Reading a nanobody interface on RecN, mutant by mutant

The target, from the Bacillota DNA repair protein RecN: MIHDYEELEKHISKVSHFISKEQGKREKILEQIGEIEKSIIDIQNKIDLLEKVSILLQKTSEYARNQAKVQIESLVTNCLQYIFENNIEFEIEIEELYGKPNAEFYVTTKVDDTIIKTKPEQSRGGGVVDIISLALRIAFLQVHKPKIEGPLILDEPAKHVSEDYIFNVADFLKRTSEMFERQIIMVTHNNHLASIGTNAYRVTMKGTESHVEKITPD

The starting nanobody: QVQLQESGGGLEQPGGSLRLSCATSGVDVPISRSGWYRQAPGKQRELVATFRSGGYTKYADFVEGRFTISRDNAKNTVYLQMNGLRPEDTAVYYCHAVARREGWFFSDLYWGQGTQVTVSS

Folding the sequences together gives this model.
């Protein structure tokens, strides 16, 4: 009886530990799936922004279109080169499609004296699209007439940019806010991005309630 | 202020050559892109060639290897060597430059006055 009880208790504990371990694995996988799904939506929203730029260029007179083209190319290129520390360039090609002007977007880089030209969504993962989208949003706010007032609100900016470049993104955002005298409000999981804020707040869950704590910069 | 001055245009025969020059003055900011556009009578201004970041060059398809853009950094001068000239190359050729504004985010586009290139048949 005591021997049988001790062996049964041992098996129950072993099964309980296994179930807890497998439940932890399941929860992690579900979290990863949710993150990927959110990322897909974010990328599609950025693609929609690029399509709006294309429509704008199509409606503009040919002379004004060429002026806007150069300004947009230069702005996005400056951002890409600042953040990725290379000679990557953003290019807009206006061509006739079915008798109408059409704008196509490309990213070009130089590798071993070869120029590689790709679509933004097909280049180097999502980080390049993130920066192009960010640069275009800033461009619209700064060049729109009449001037759009208010803060730039960012939800998980540069989420797909690798840790090798995230400090450059942080510096870019700070300089952008200072140069254009425009407040930036962002939500991020990234500690480097959070650390550049004039004011930073951490939101945590304690039980069923949200808790907001101001973070003092080091 | 950035100012651009073109020179080297003129009249040439088909198959001939011209070398356009564009001198840049008043440079208080980095020049990130420079190059050449052209505008034929009754047509819109179109890209011919650019000299871009890292020394990378880009040409319009109609150039077909006939033109070469180059830059002399010491003189802040951009050149367009035009060989194998054709009557359809007749246009006013404009130098352009893209200079970053104070800071680094936005750029300004500057244009020269233009130089006439005429290729007679």
């Amino acid at each position: 009886m005591i021997h049988d009880y001790e062996e049964l208790e041992k098996h129950i504990s072993k099964v309980s530990h296994f179930i807890s371990k497998e439940q932890g694995k399941r929860e992690k996988i579900l979290e990863q799936i949710g993150e990927i799904e959110k990322s897909i939506i974010d990328i599609q929203n950025k693609i929609d922004l690029l399509e709006k730029v294309s429509i704008l260029l199509q409606k503009t007179s040919e002379y004004a279109r060429n002026q806007a083209k150069v300004q947009i190319e230069s702005l996005v290129t400056n951002c890409l080169q600042y953040i990725f520390e290379n000679n990557i360039e953003f290019e807009i090609e206006i061509e006739e499609l079915y008798g109408k002007p059409n704008a196509e977007f490309y990213v070009t880089t130089k590798v071993d004296d070869t120029i590689i030209k790709t679509k933004p969504e097909q280049s180097r993962g999502g980080g390049v699209v993130d920066i192009i989208s960010l640069a275009l949003r800033i461009a619209f706010l700064q060049v729109h007439k009449p001037k759009i007032e208010g803060p730039l609100i960012l939800d998980e900016p540069a989420k797909h940019v690798s840790e090798d470049y995230i400090f450059n993104v942080a510096d870019f955002l700070k300089r952008t806010s200072e140069m254009f005298e425009r407040q930036i409000i962002m939500v991020t999981h990234n500690n480097h991005l959070a650390s550049i804020g004039t004011n930073a707040y951490r939101v945590t869950m304690k039980g069923t309630e949200s808790h907001v704590e101001k973070i003092t910069p080091d | 202020q950035v100012q651009l001055q073109e020179s080297g245009g003129g009249l040439e025969q088909p198959g001939g050559s011209l070398r356009l020059s564009c001198a840049t003055s008043g440079v208080d900011v980095p020049i990130s892109r420079s190059g050449w556009y052209r505008q034929a009578p009754g047509k819109q201004r179109e890209l011919v060639a650019t000299f871009r970041s890292g020394g990378y060059t880009k040409y319009a398809d109609f150039v077909e290897g006939r033109f070469t853009i180059s830059r002399d950094n010491a003189k802040n001068t951009v050149y367009l060597q035009m060989n194998g000239l054709r009557p359809e190359d007749t246009a006013v050729y404009y130098c352009h430059a893209v200079a970053r504004r104070e800071g680094w985010f936005f750029s300004d586009l500057y244009w020269g006055q233009g130089t006439q290139v005429t290729v007679s048949s």

The site on RecN combines helices bearing hydrophobic residues such as Val70, Phe172 and Met179 with a strand bearing acidic Glu89, Glu91 and Glu93. Every structure and outcome here is computed, with no measurement behind it. Numbering runs sequentially along each chain, without an antibody scheme. Each mutant is compared with the parent sequence, the best design so far. The starting nanobody has no reliable placement on RecN.

1. With R100N/F105W/F106S/L109F included, the binder is predicted to underperform the parent sequence. All four mutations lie in CDR3, the third binding loop. Neither version docks convincingly, so contacts cannot explain the drop.

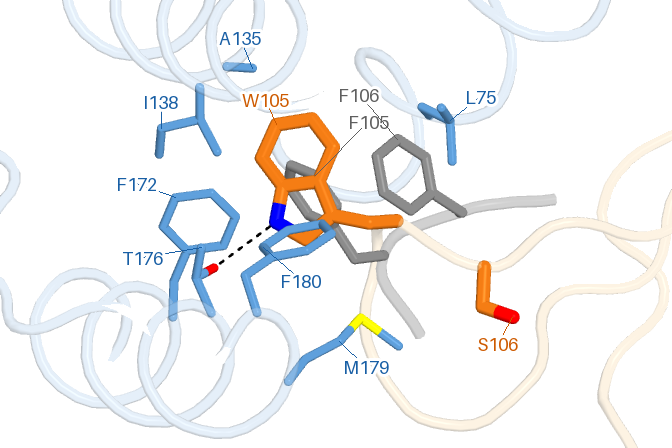
F105W/F106S near RecN Phe172, Met179 and Phe180, with old side chains gray, new ones orange and target residues blue. The close-ups each come from a single predicted structure, whose polar contacts are dashed; the text goes by what most predictions agree on, which may be fewer bonds.

2. The expectation is that S107R weakens binding. A small hydroxyl side chain in CDR3 becomes long and positively charged, but with no dependable pose the cause stays open.

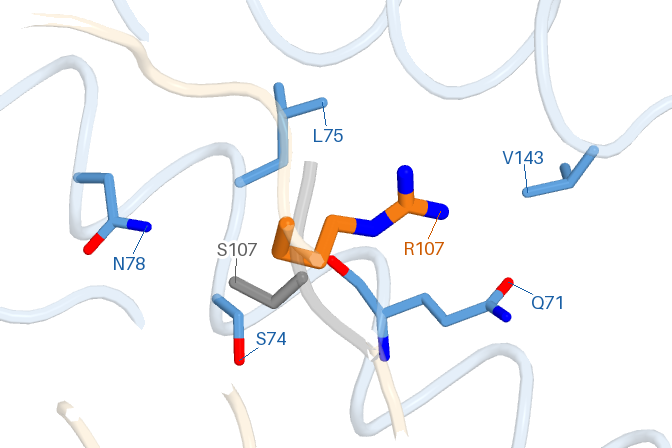
S107R near RecN Gln71, Ser74 and Asn78.

3. G54L is a large predicted gain for binding and is carried forward. The nanobody now settles into a definite pose, with CDR2 Leu54 against RecN Asn87, Ile88, Glu89, Thr108 and Thr109. Glycine has no side chain, so leucine plausibly supplies a missing anchor while restricting the loop's flexibility.

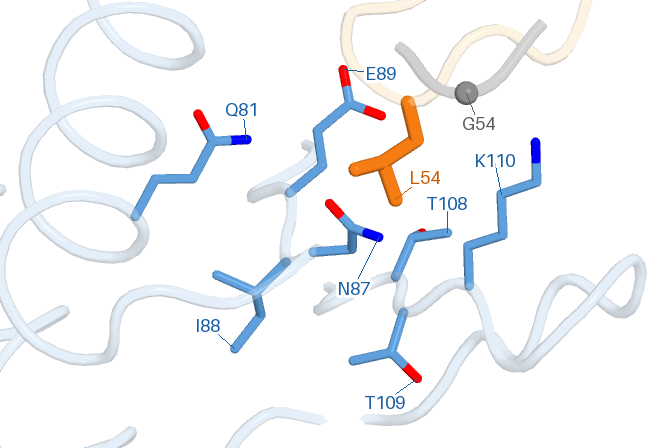
G54L near RecN Asn87, Glu89 and Thr108, with the old binder overlaid on the new pose.

4. Relative to the parent sequence, R100G is predicted to bind far worse. CDR3 Arg100 hydrogen-bonds to RecN Asn78, whereas glycine makes no lasting contact. Binder Gln44, Ser53 and Leu109 also lose contacts, suggesting that the arginine helps seat the whole nanobody.

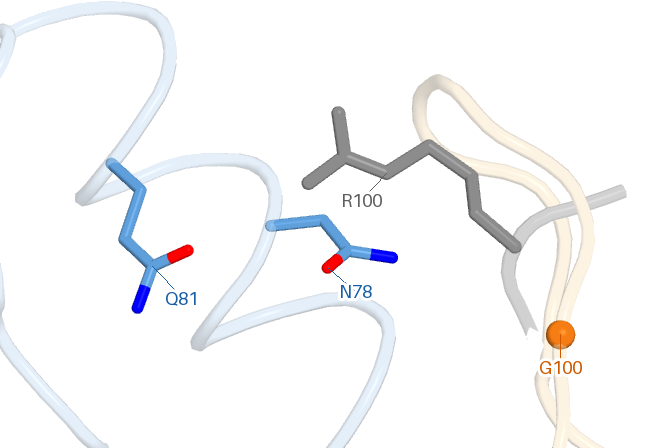
R100G beside RecN Asn78 and Gln81.

5. With R52F/L109F, the binder is expected to outbind the parent sequence, and both mutations stay. CDR2 Arg52 forms salt bridges with RecN Glu73 and Glu89 but sits near positively charged Lys69. Phenylalanine gives up the charge and still lies against Glu89 and Glu91. In CDR3, Phe109 keeps leucine's contacts with RecN Val70 and Gln71, while framework Tyr37 gains hydrogen bonds to RecN Asn66 and Gln67. Neither mutation can take sole credit.

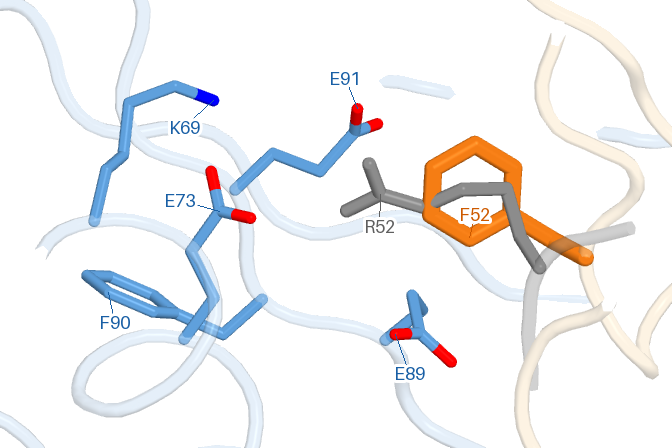
R52F among RecN Lys69, Glu73, Glu89 and Glu91.

6. The prediction is that F52N greatly weakens binding. Asparagine still touches RecN Glu89 and adds a hydrogen bond to Glu91, but binder Tyr56 and Lys58 lose their own bonds to Glu91. The short amide may disturb that network while covering less of the strand than the ring does.

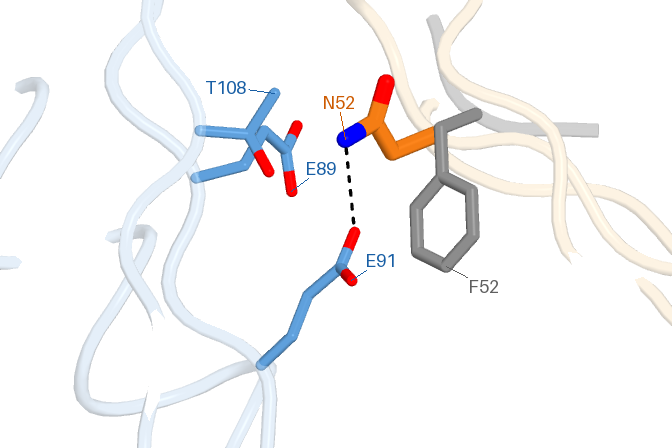
F52N near RecN Glu89, Glu91 and Thr108.

7. V98F is a computed loss for binding. CDR3 Val98 only grazes RecN Val70 and Ser74, while phenylalanine rests against both and against Gln71. The added contact does not explain the loss, though the ring might crowd a patch that binder Phe109 already uses.

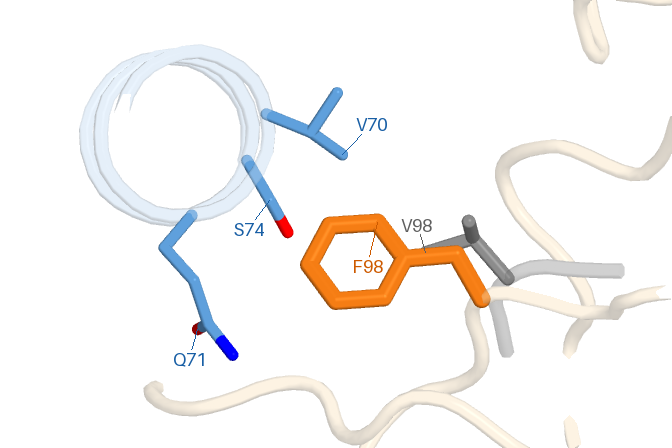
V98F beside RecN Val70, Gln71 and Ser74.

8. Compared with the parent sequence, R33W/F52P/F105M/F106I is modelled to bind far worse. In the parent, CDR1 Arg33 forms salt bridges with RecN Glu73 and Glu89, and Phe52 covers the acidic strand. CDR3 Phe105 meets RecN Cys79 and Phe172, and its neighbor Phe106 meets Met179 and Phe180. The mutant has no reliable pose, and the blame cannot be divided among the four mutations.

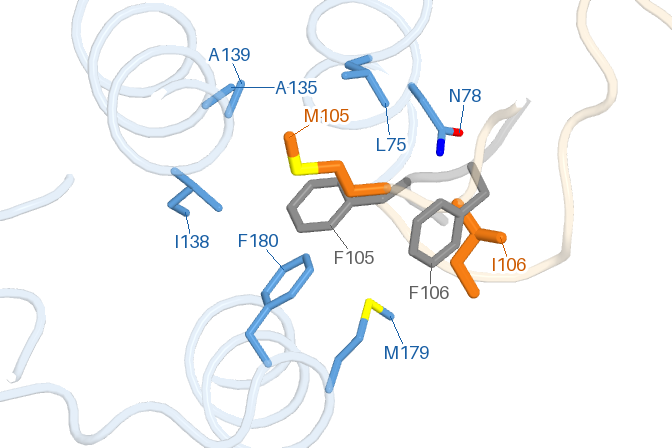
F105M/F106I near RecN Leu75, Met179 and Phe180.

9. As long as L54I/F105R is included, the binder is expected to fall far below the parent sequence. Its placement again becomes uncertain. Arginine would bring charge to the hydrophobic patch at RecN Cys79 and Phe172, and isoleucine, which branches nearer the backbone, may fit poorly by RecN Thr108 and Thr109. Either could be responsible.

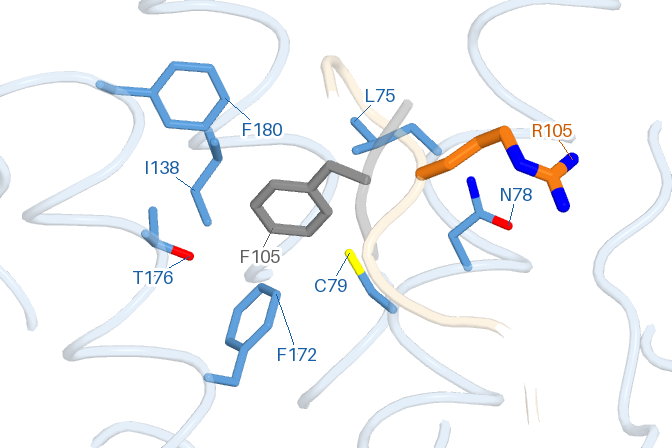
F105R near RecN Leu75, Cys79 and Phe172.

10. V29G/V98E/G103R/F106L is predicted to strengthen binding and gives the new parent sequence. Glu98 turns valine's glancing contact into a hydrogen bond with RecN Ser74, a hydroxyl well suited to a carboxylate partner. The smaller Leu106 keeps contact with RecN Met179 but loses Phe180. Binder positions 29 in CDR1 and 103 in CDR3 make no persistent contact before or after. The new bond may help, but no mutant isolates it.

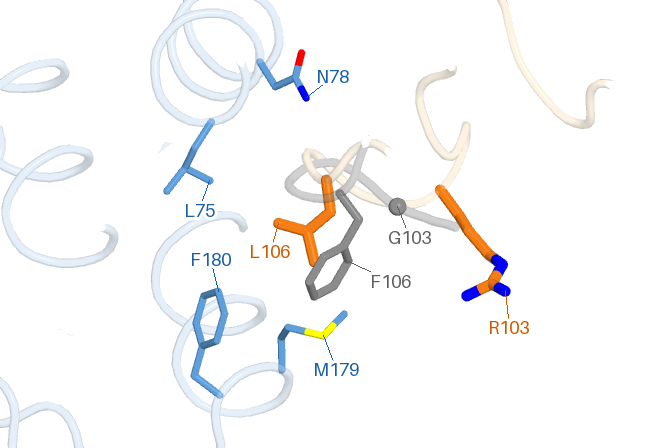
G103R/F106L with RecN Leu75, Asn78, Met179 and Phe180.

11. F52K/S53N is about binding-neutral in the prediction, so the parent stands. Lys52 loses the ring's contacts and sits near RecN Lys69, a like charge. In CDR2, Asn53 trades serine's hydrogen bond to RecN Glu89 for a backbone one and adds a bond to Gln81. An aromatic residue at 52 appears dispensable, at least in this pairing.

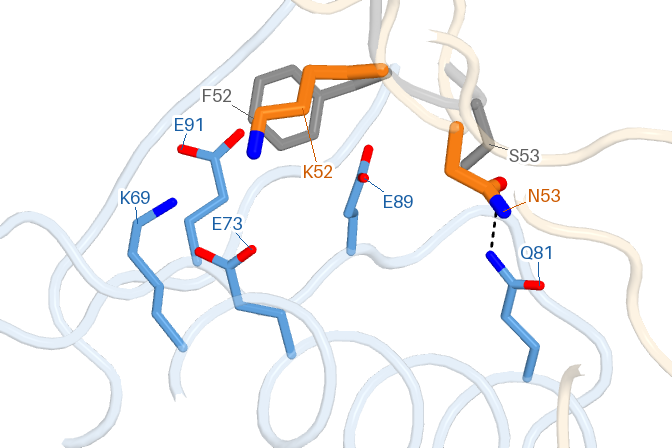
F52K/S53N near RecN Lys69, Gln81 and Glu89.

12. Against the parent sequence, F52K/W104S is expected to bind worse. Lys52 now forms a salt bridge with RecN Glu73, while binder Arg33 switches from Glu73 to Glu89. CDR3 Trp104 lies against RecN Arg175 and Met179, which serine only brushes. Since the previous mutant tolerates lysine, losing tryptophan's broad surface is the likelier cause.

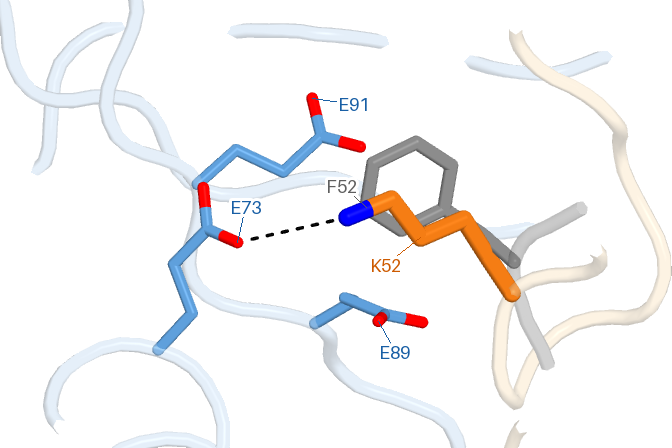
F52K near RecN Glu73, Glu89 and Glu91.

13. With S53M, the binder is predicted to track the parent sequence closely, and serine stays. Methionine cannot make serine's side-chain hydrogen bond to RecN Glu89, but it bonds through its backbone and leans on Gln81 and Glu89. The exchange appears roughly even.

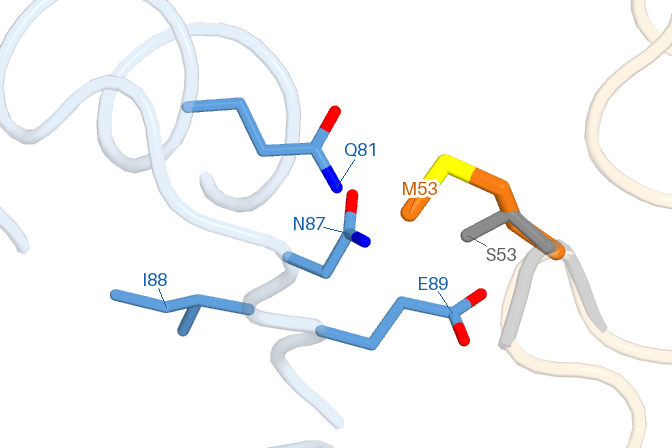
S53M beside RecN Gln81, Asn87 and Glu89.

14. The expectation is that F52N/F109L sharply weakens binding. Asn52 hydrogen-bonds to RecN Glu89 but loses contact with Glu91, and Leu109 keeps RecN Val70 and Gln71 but loses Ser74. Framework Tyr37 and Arg45 lose their helix contacts too. F52N alone is very costly in an earlier parent, so it may explain much of this drop.

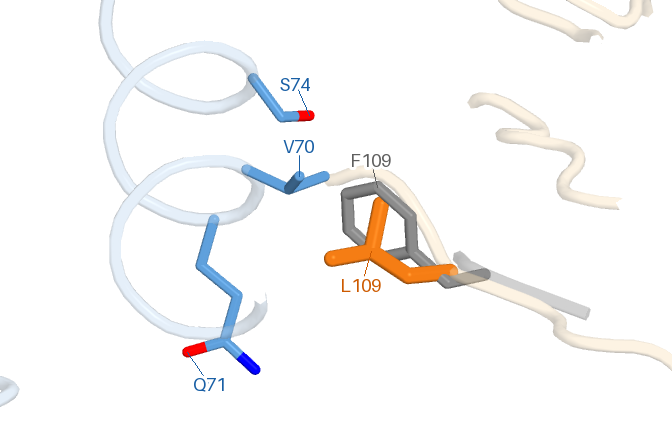
F109L beside RecN Val70, Gln71 and Ser74.

15. S53N is computed to be roughly binding-neutral and is not kept. Serine's hydrogen bond to RecN Glu89 gives way to backbone bonds from binder residues 53 and 54. The backbone's ability to step in may explain why this position accepts different side chains.

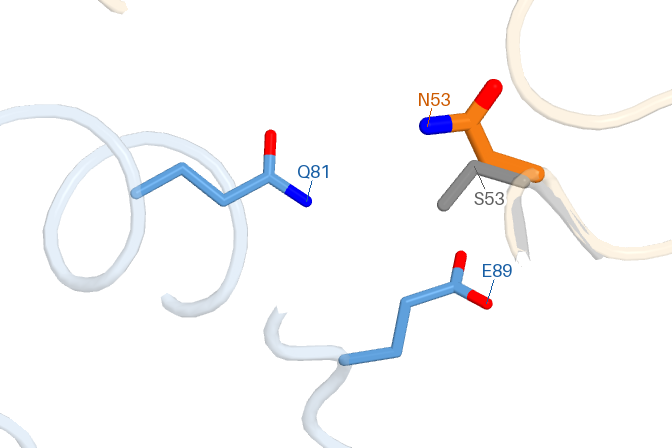
S53N beside RecN Gln81 and Glu89.

16. Relative to the parent sequence, S32T is predicted to bind about the same, and the parent stands. Neither serine nor threonine at this CDR1 position steadily touches RecN. Binder Arg33 regains its salt bridge to RecN Glu89, without evident benefit.

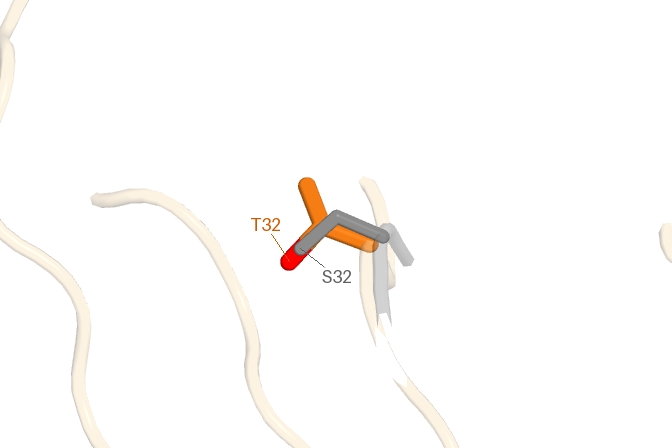
S32T, with no RecN residue close enough to be drawn.

The best design is mutant 10, which carries V29G/R52F/G54L/V98E/G103R/F106L/L109F. It has a confidently modelled interface and is predicted to bind far better than the start.

Its sequence: QVQLQESGGGLEQPGGSLRLSCATSGVDGPISRSGWYRQAPGKQRELVATFFSLGYTKYADFVEGRFTISRDNAKNTVYLQMNGLRPEDTAVYYCHAEARRERWFLSDFYWGQGTQVTVSS

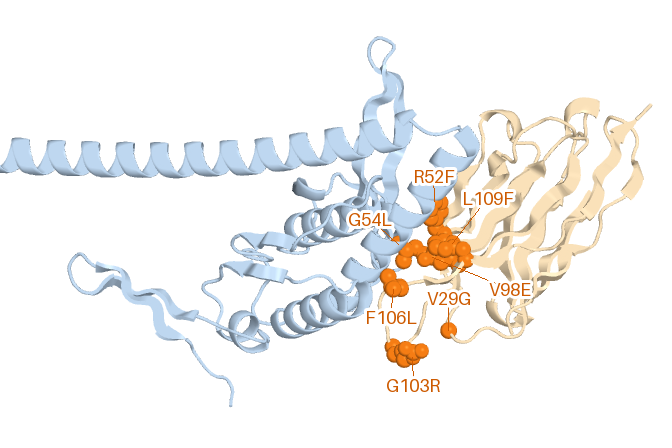
The final complex, with RecN pale blue, the nanobody pale orange and side chains that differ from the start as orange spheres.

So what does RecN want from a binder? Along its strands, the predictions favor leucine at binder position 54, the one improvement traced to a single mutation. Position 52 does well with phenylalanine and can accept lysine alongside Asn53, which hints that reach matters. Binder Tyr56 and Lys58 meet the acidic strand with a hydrogen bond and salt bridges, while position 53 takes serine, asparagine or methionine.

On the helices, the predictions favor binder Arg100 bonding to RecN Asn78, and hydrophobic side chains at 104 to 106 covering the patch around RecN Phe172 and Met179. The best design also uses Arg33 against RecN Glu73, Glu98 against Ser74 and Phe109 against Val70. Of these helix-facing choices, only Arg100 is tested by itself.

The predictions argue against asparagine at 52, phenylalanine at 98 and glycine at 100 and, less directly, against shrinking Trp104 or putting a charge at 105. They also suggest judging each new contact by what its neighbors lose.